# Reading an antibody interface with Rpo11, side chain by side chain

Let's begin with a glutamine, set beside an aspartate in a short loop between two strands. It belongs to our target, the DNA-directed RNA polymerase subunit Rpo11 from Acidilobales, and our binder was an antibody Fv. Every structure and effect described here was predicted by a model, and none has been checked by experiment.

The target: MAGDIKITKTDQGIYKVEIEGEDHTIGNLLSTVLQTLKGVNIAYYEVPHPLENRLIIYMDLDENIDPKDKLIEALQKIKEMNEEFKKKYIEKIKEMNINIEI

The starting Fv: VH: EVQLVQSGAEVKKPGSSVKVSCKASGYTFTDYYIHWVRQAPGQGLEWIGEIDPEDGETKYNQKFKDRATLTVDKSTSTAYMELSSLRSEDTAVYYCARLKRGSVDLSKIVWGQGTLVTVSS VL: DIQMTQSPSSVSASVGDRVTITCKASQSVVFALAWYQQKPGKSPKLLIYKTNKLQSGVPSRFSDSGSGTDFTLTISSLQPEDFATYFCQQYFELPLTFGGGTKVEIK

Here is the predicted structure of the unmutated complex.
């Protein structure tokens, strides 16, 4: 079951996305992909209290860009990256026993 | 041309008040926050507060909240900073600066030229 | 309040030298960090904002690296016009706070 997601904007114009139940694994992946998206100027993550298992994504977005739309776009791109990795390496993994030397 | 032009230097006695003006031109006055910052001689910069010219809403550095008052006059596109109960340590150059409302983009920052306020007996 | 600790307080360098100035925040300012140059009798001049965004008209010899709490301003090849005092500033939350400044003197 997915943890809660909270999106707010600081007084200084930074979007803050808090995701419960996630850490550096999702934080690094999601922030890295967000940085590649049009209208995302900066994406940065923190895990401020590791024992709380809470992830924060900070973003600077162009005007009129919805942070929800960019999160969805990033997740779609991550799905594509994972499918490409799977496709590329499943065949190689299945062939490994043919080339094993004793 | 975007400009912030501040009132002239002032010499004040301890216990008095000073009111520094900051006249804006070359842009829509209510589109940007006005911030006030001071710099004592040979020292770093210290933030006093900000005002939203659209509705007059202010936020102050806790250090100054009892003595500083920020106001605006929309009809003259002028912001004011008043500091009361002056002390010698209030001797500083006072700056106004324009910052975009609710944005991390500082590219449109404009500084006033500064106003020296000297407090001495 | 977020305290900004800047070092060194001064540096003396020759034209052409690489100069680095560090700024440390008492808590994360994420990427809301700016650098200013100030010459005697003048208002501060914005050099860099959002940690690594160079202001228009600022030479490319100025750069910044870092994030969160630790930031470094670098002047890759010092020029005669670069003698000045440099300040970092966080604008992640109010009150806005500044580093104590670094005076760069050219030998």
């Amino acid at each position: 079951m997915a943890g809660d997601i909270k999106i707010t904007k600081t007084d200084q114009g930074i979007y803050k996305v808090e995701i419960e139940g996630e850490d550096h694994t999702i934080g690094n992946l999601l922030s890295t992909v967000l940085q590649t998206l049009k209208g995302v100027n900066i994406a940065y993550y923190e895990v401020p209290h590791p024992l709380e298992n809470r992830l924060i994504i900070y973003m600077d977005l162009d005007e009129n860009i919805d942070p929800k739309d960019k999160l969805i776009e990033a997740l779609q791109k991550i799905k594509e990256m994972n499918e490409e990795f799977k496709k590329k390496y499943i065949e190689k993994i299945k062939e490994m026993n043919i080339n094993i030397e004793i | 041309e975007v400009q912030l032009v501040q009132s002239g230097a002032e010499v004040k006695k301890p216990g008095s008040s000073v009111k520094v003006s900051c006249k804006a031109s070359g842009y829509t006055f209510t589109d940007y926050y006005i911030h006030w910052v001071r710099q004592a001689p040979g020292q770093g910069l210290e933030w006093i507060g900000e005002i939203d010219p659209e509705d007059g809403e202010t936020k102050y550095n806790q250090k100054f909240k009892d003595r500083a008052t920020l106001t605006v006059d929309k009809s003259t596109s002028t912001a004011y900073m008043e500091l009361s109960s002056l002390r010698s340590e209030d001797t500083a150059v006072y700056y106004c600066a324009r910052l975009k409302r609710g944005s991390v983009d500082l590219s449109k920052i404009v500084w006033g030229q500064g106003t020296l306020v000297t407090v001495s007996s | 309040d977020i305290q900004m600790t800047q070092s060194p307080s001064s540096v003396s360098a020759s034209v052409g030298d690489r100069v680095t100035i560090t700024c440390k925040a008492s808590q994360s300012v994420v990427f809301a960090l700016a650098w200013y140059q100030q010459k005697p009798g003048k208002s501060p001049k914005l050099l860099i904002y959002k940690t690594n965004k160079l202001q228009s008209g600022v030479p490319s010899r100025f750069s910044d690296s870092g994030s969160g709490t630790d930031f470094t301003l670098t002047i890759s090849s010092l020029q005669p016009e670069d003698f000045a005092t440099y300040f970092c500033q966080q604008y992640f939350e109010l009150p806005l706070t500044f580093g104590g400044g670094t005076k760069v003197e050219i030998k």

I'll mark heavy-chain residues H: and light-chain residues L:, and leave target residues unprefixed. Numbering runs sequentially along each chain.

At the start, L:Phe31 lay across Ile14, Ile42, Tyr44, Tyr58, Met59 and Asp60 on the target's strands, flanked by L:Val30 and L:Phe92. H:Val104 made a backbone hydrogen bond with our glutamine, Gln12. Around them, L:Ser28 hydrogen-bonded to Glu46, while L:Lys50, H:Lys59 and H:Lys100 formed salt bridges with Asp60, Asp11 and Glu63, respectively. Each step was built on the best design so far, the current lead, and compared with it.

## Step 1: H:Leu99Lys

With H:Leu99Lys, the modelled interface improved. The leucine, in CDR-H3, had made no lasting contact with the target, whereas lysine hydrogen-bonded to Gln12. Its longer side chain ends in an amine, which plausibly suited this polar loop. The variant became the current lead.

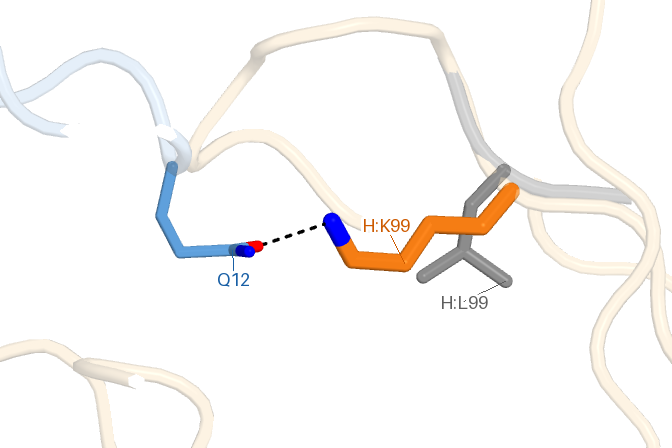
H:Leu99Lys beside Gln12, with the old side chain in gray, the new one in orange and the target in blue. The close-ups each come from a single predicted structure, whose polar contacts are dashed; the text counts only contacts that most of the models share.

## Step 2: L:Val30Gln/L:Lys50Ile

The L:Val30Gln/L:Lys50Ile variant was predicted to bind far worse. In CDR-L1, valine had rested against Tyr44 and Tyr58; in CDR-L2, lysine had lain along Ile42 and paired with Asp60. The variant could not be placed reliably, so we have no new contacts to read. Losing the charge or putting a longer, polar group against the tyrosines could each have hurt.

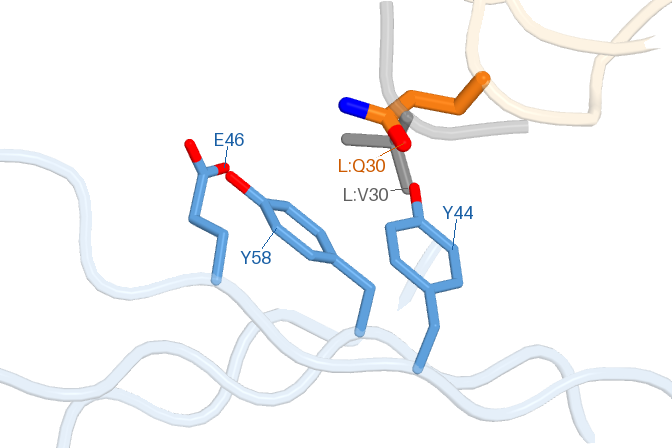
L:Val30Gln with Tyr44, Glu46 and Tyr58.

## Step 3: H:Ile34Met/L:Tyr91His

H:Ile34Met/L:Tyr91His was predicted to be neutral. Neither side chain at H:34, in CDR-H1, engaged the target, and both rings at L:91, in CDR-L3, only grazed Gln12. The current lead stayed.

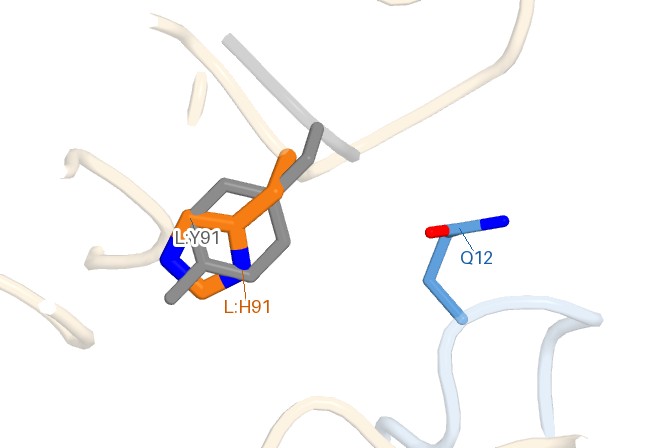
L:Tyr91His near Gln12.

## Step 4: H:Ser103Thr/L:Ala32Glu/L:Phe92Met

With H:Ser103Thr/L:Ala32Glu/L:Phe92Met, the modelled interface deteriorated sharply, leaving no dependable binding geometry. The serine had only brushed Gln12, and the alanine Ile14, but the CDR-L3 phenylalanine had packed against Ile14 and Tyr58. Removing that ring is one suspect, and bringing a carboxylate close to hydrophobic Ile14 is another.

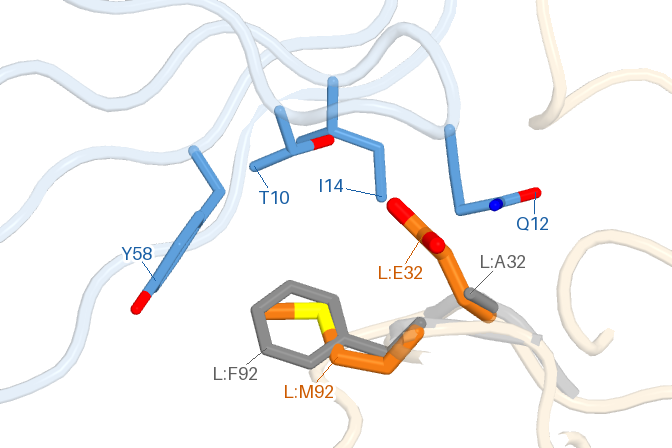
L:Phe92Met and L:Ala32Glu, laid onto the earlier design's pose, with Thr10, Gln12, Ile14 and Tyr58.

## Step 5: H:Val104Leu/L:Lys50His

H:Val104Leu/L:Lys50His was predicted to destabilize the complex. Leucine touched Gln12, Gly13, Ile14 and Asp60, but valine's backbone bond to Gln12 was gone. Histidine stayed against Ile42 and replaced the Asp60 salt bridge with a hydrogen bond. Those losses apparently outweighed new contacts from L:Ser67 to Tyr44 and from L:Leu94 to the loop.

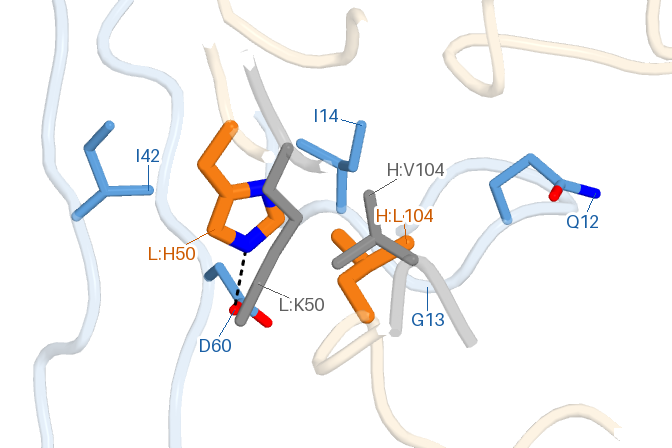
H:Val104Leu and L:Lys50His with Gln12, Gly13, Ile14, Ile42 and Asp60.

## Step 6: L:Val30Ala/L:Thr51Ala

L:Val30Ala/L:Thr51Ala was predicted to be beneficial. Alanine still reached Tyr44 and Tyr58, although neighbouring L:Phe31 lost its contact with Tyr44. Position L:51 had no steady partner on the target before or after. Perhaps a lone methyl fitted more comfortably against the tyrosines, but an indirect effect from L:51 is also possible. Both substitutions were carried forward.

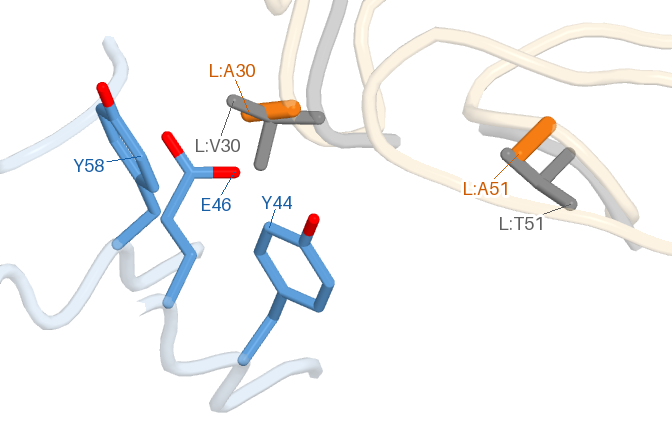
L:Val30Ala and L:Thr51Ala with Tyr44, Glu46 and Tyr58.

## Step 7: H:Gly102Thr/L:Ser28His

The H:Gly102Thr/L:Ser28His pair was predicted to be strongly deleterious. Threonine, like glycine, merely skimmed the target's loop. In CDR-L1, histidine leaned on Tyr44, Glu46 and Tyr58 but gave up serine's hydrogen bond to Glu46. That may have been a poor trade, and a branched residue may also have strained CDR-H3.

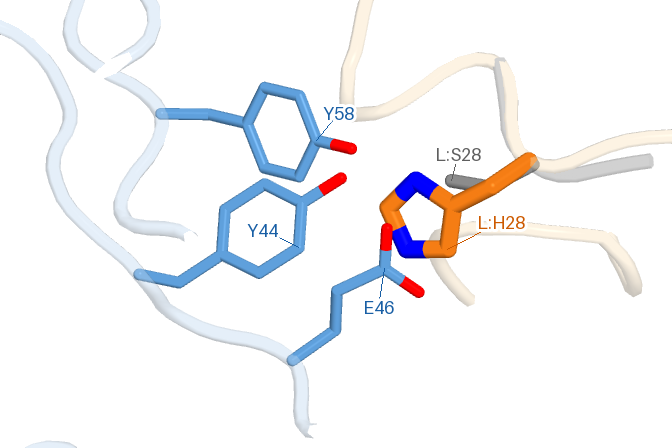
L:Ser28His with Tyr44, Glu46 and Tyr58.

## Step 8: L:Phe31Met

With L:Phe31Met alone, the Fv was predicted to bind far worse, and its position on the target became uncertain. Consider what the ring had covered: Ile14, Ile42, Tyr58, Met59 and Asp60. Methionine is hydrophobic too, but narrow and flexible, so I infer that this patch called for the broad, flat shape of phenylalanine.

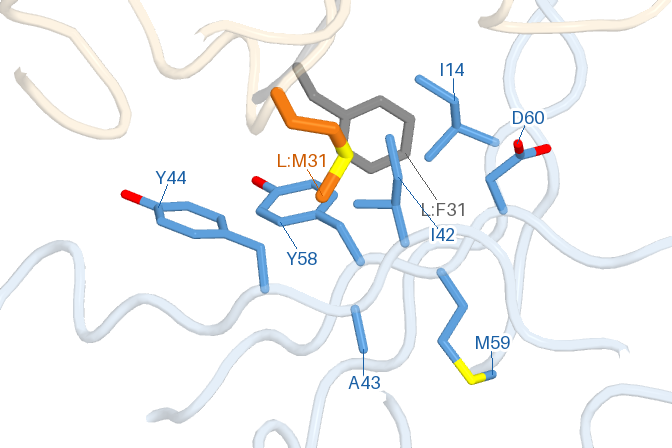
L:Phe31Met among Ile14, Ile42, Tyr44, Tyr58, Met59 and Asp60.

## Step 9: L:Ala30Leu/L:Phe92Met

L:Ala30Leu/L:Phe92Met was predicted to destabilize the complex severely, and no credible arrangement emerged. Leucine may have crowded Tyr44 and Tyr58 where alanine had fitted, while methionine took away the ring against Ile14 and Tyr58. As in step 4, L:Phe92Met had company, so we cannot assign its share.

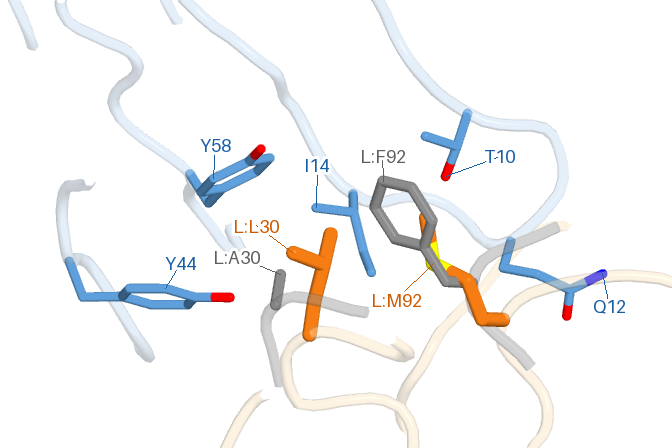
L:Ala30Leu and L:Phe92Met with Thr10, Gln12, Ile14, Tyr44 and Tyr58.

## Step 10: H:Lys99Gly/H:Val104Pro

H:Lys99Gly/H:Val104Pro left predicted binding about the same. Both positions lost their hydrogen bonds to Gln12, H:Lys100 parted from Glu63, and L:Phe92 slipped off Ile14. Proline kept valine's contacts with Ile14 and Asp60 and added Gly13. Its rigidity may have compensated, but the contacts alone do not explain the tie. Neither substitution was kept.

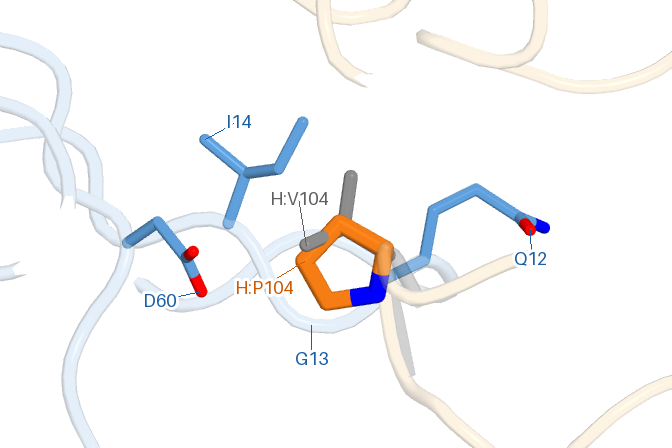
H:Val104Pro with Gln12, Gly13, Ile14 and Asp60.

## Step 11: H:Lys99Arg/H:Val104Thr/L:Ala30Val

With H:Lys99Arg/H:Val104Thr/L:Ala30Val, the modelled interface deteriorated. Yet arginine bonded to Gln12, including its backbone, and threonine kept the backbone bond at H:104 while adding a hydrogen bond to Asp60. Valine at L:30 met the same tyrosines as alanine. Its extra bulk, or the cost of stripping water from the new polar groups, may have outweighed the added bonds.

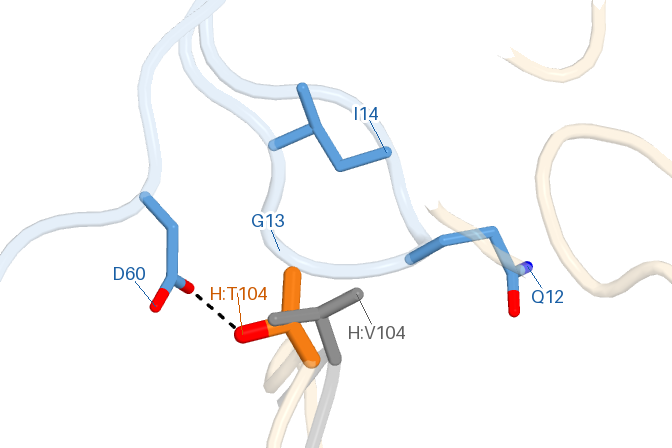
H:Val104Thr with Gln12, Gly13, Ile14 and Asp60.

## Step 12: H:Gly102Asn/H:Val104Pro/L:Tyr91Asn

H:Gly102Asn/H:Val104Pro/L:Tyr91Asn was predicted to stabilize the complex. Both asparagines made only glancing contact, like their predecessors, and proline sat against Gly13, Ile14 and Asp60.

Now look at the neighbours. The backbone bond to Gln12 moved from H:104 to H:Ser103, the backbone of L:Phe92 bonded to Thr10, and framework residue L:Ser67 bonded to Tyr44, although H:Lys100 lost its salt bridge with Glu63. This suggests a subtle reseating of the Fv, which we cannot credit to any one substitution. All three entered the current lead.

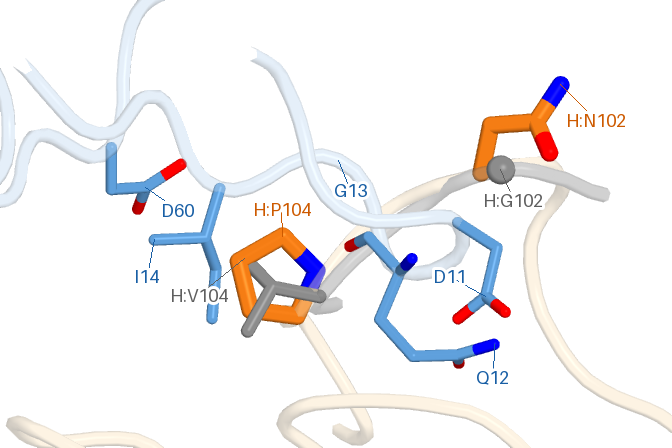
H:Val104Pro and H:Gly102Asn with Asp11, Gln12, Gly13, Ile14 and Asp60.

## Step 13: L:Ser28His

On its own, L:Ser28His was predicted to be deleterious. Histidine rested on Glu46 and Tyr58, but the hydrogen bond to Glu46 disappeared, as did one from the L:Gly68 backbone to Tyr44. With the substitution isolated, we have a firmer case than in step 7 that a small hydroxyl suited this carboxylate better than a bulky ring.

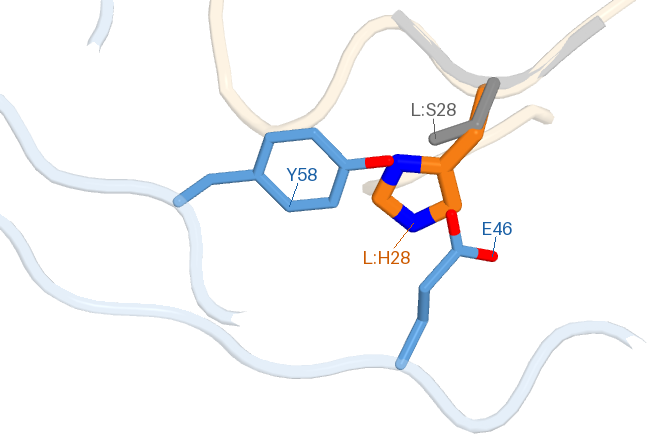
L:Ser28His beside Glu46 and Tyr58.

## Step 14: H:Lys59Arg/L:Glu93Tyr

The modelled interface held steady with H:Lys59Arg/L:Glu93Tyr. By now the CDR-H2 lysine scarcely reached Asp11, and arginine did likewise. In CDR-L3, tyrosine exchanged glutamate's faint contacts with Asp11 and Gln12 for packing against Thr10, evidently with little net gain. The pair was set aside.

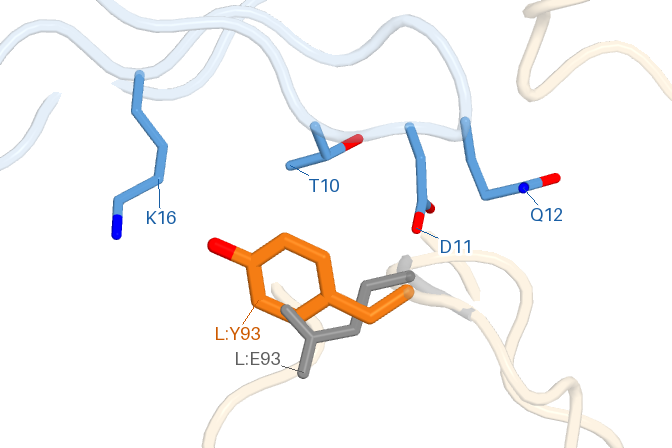
L:Glu93Tyr with Thr10, Asp11, Gln12 and Lys16.

## Step 15: L:Phe31Tyr/L:Lys50Arg/L:Leu96Arg

The L:Phe31Tyr/L:Lys50Arg/L:Leu96Arg variant was predicted to bind much worse, with no trustworthy placement. Tyrosine added a hydroxyl to the ring that had covered Ile14 and Ile42. One arginine enlarged the partner of Asp60, and the other put a charge where leucine had touched Gln12. Any of these could have spoiled a close fit.

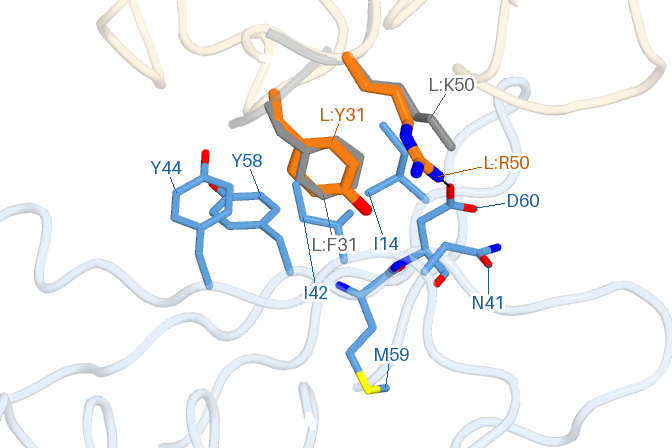
L:Phe31Tyr and L:Lys50Arg with Ile14, Ile42, Tyr44, Tyr58, Met59 and Asp60.

## Step 16: H:Lys99Tyr/H:Asn102Arg/L:Leu94Asn

Together, H:Lys99Tyr/H:Asn102Arg/L:Leu94Asn were predicted to be neutral. Tyrosine lost lysine's hydrogen bond to Gln12, and H:102 remained peripheral. But L:Asn94, still against Asp11, made its own bond to Gln12, so one partner may have stood in for another. Elsewhere, H:Lys59 regained its salt bridge and L:Ser67 lost its hydrogen bond. The current lead was unchanged.

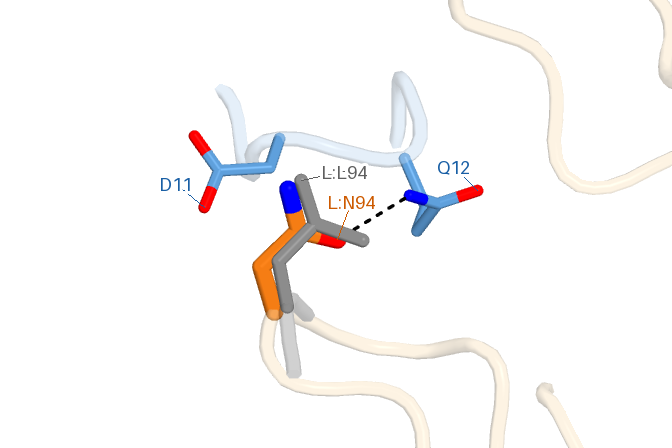
L:Leu94Asn with Asp11 and Gln12.

## Step 17: L:Asn91Thr

L:Asn91Thr made little difference to predicted binding and was not adopted. Either side chain only brushed Gln12 and Ile14. H:Asn102 gained a backbone bond with Gly13 while H:Pro104 drew away from Gly13 and Asp60, changes that may have cancelled.

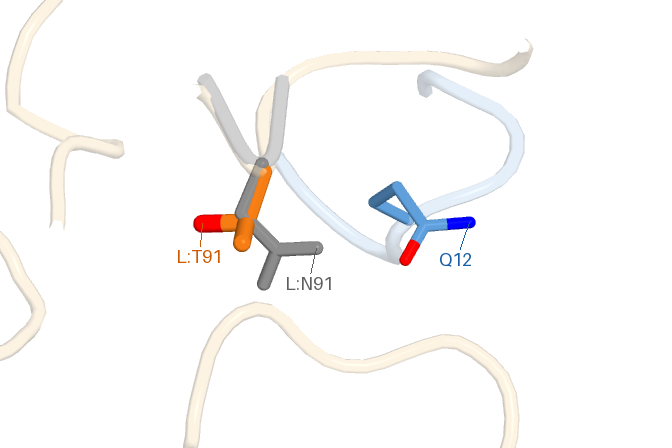
L:Asn91Thr near Gln12.

## Step 18: L:Phe92Thr

With L:Phe92Thr, the modelled interface deteriorated greatly. Threonine kept the backbone bond to Thr10 and the contact with Ile14, and even added a backbone bond with Gln12. However, the ring's packing against Thr10 and Tyr58 vanished, H:Pro104 left Gly13, and L:Ser67 lost its bond to Tyr44. An extra hydrogen bond, it seems, could not replace an aromatic surface.

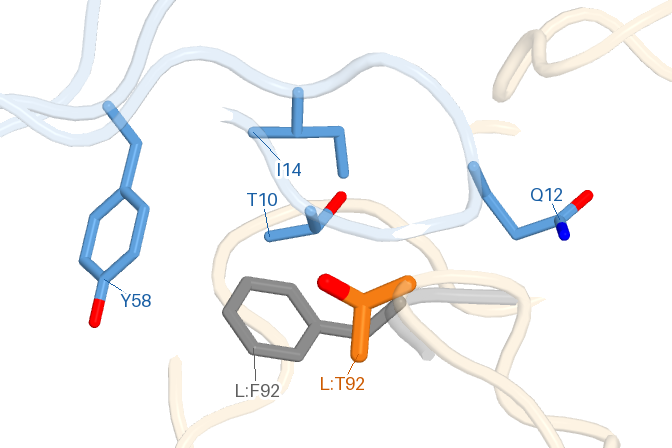
L:Phe92Thr with Thr10, Gln12, Ile14 and Tyr58.

## What this target asks of a binder

The best design came from step 12: VH: EVQLVQSGAEVKKPGSSVKVSCKASGYTFTDYYIHWVRQAPGQGLEWIGEIDPEDGETKYNQKFKDRATLTVDKSTSTAYMELSSLRSEDTAVYYCARKKRNSPDLSKIVWGQGTLVTVSS VL: DIQMTQSPSSVSASVGDRVTITCKASQSVAFALAWYQQKPGKSPKLLIYKANKLQSGVPSRFSDSGSGTDFTLTISSLQPEDFATYFCQQNFELPLTFGGGTKVEIK

It carried H:Leu99Lys/H:Gly102Asn/H:Val104Pro and L:Val30Ala/L:Thr51Ala/L:Tyr91Asn. It was predicted to bind far better than the starting Fv, through a confidently modelled interface.

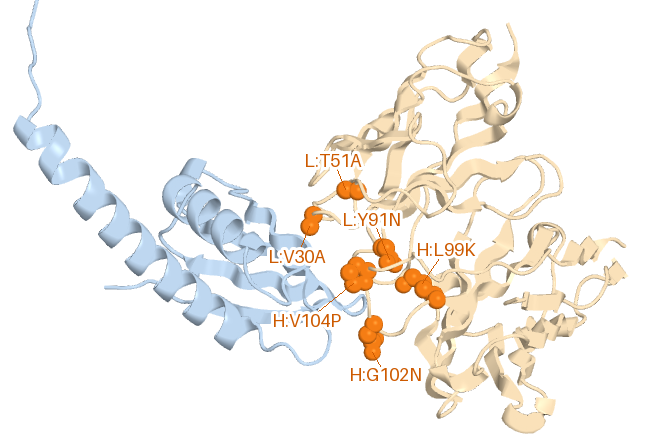
The final complex, with the target in pale blue, the binder in pale orange and side chains that differ from the start as orange spheres.

So what should you take away? On the target's strands, the predictions favor phenylalanines at L:31 and L:92, both against Ile14 and Tyr58. Around them, they favor serine at L:28 for Glu46 and, judging only from combined substitutions, a small alanine at L:30 and a lysine at L:50 for Asp60.

At the Gln12 loop, they favor a backbone hydrogen bond from CDR-H3 and a polar partner such as H:Lys99, though that lysine could be replaced alongside other changes. Proline at H:104 fitted against Gly13, Ile14 and Asp60, with a predicted gain only in combination. The lightly engaged L:91 tolerated several side chains.

The predictions argue against removing either phenylalanine ring or putting histidine at L:28 and, more tentatively, against enlarging L:30 or giving up the Asp60 salt bridge. Above all, they favor preserving the aromatic fit over collecting extra hydrogen bonds.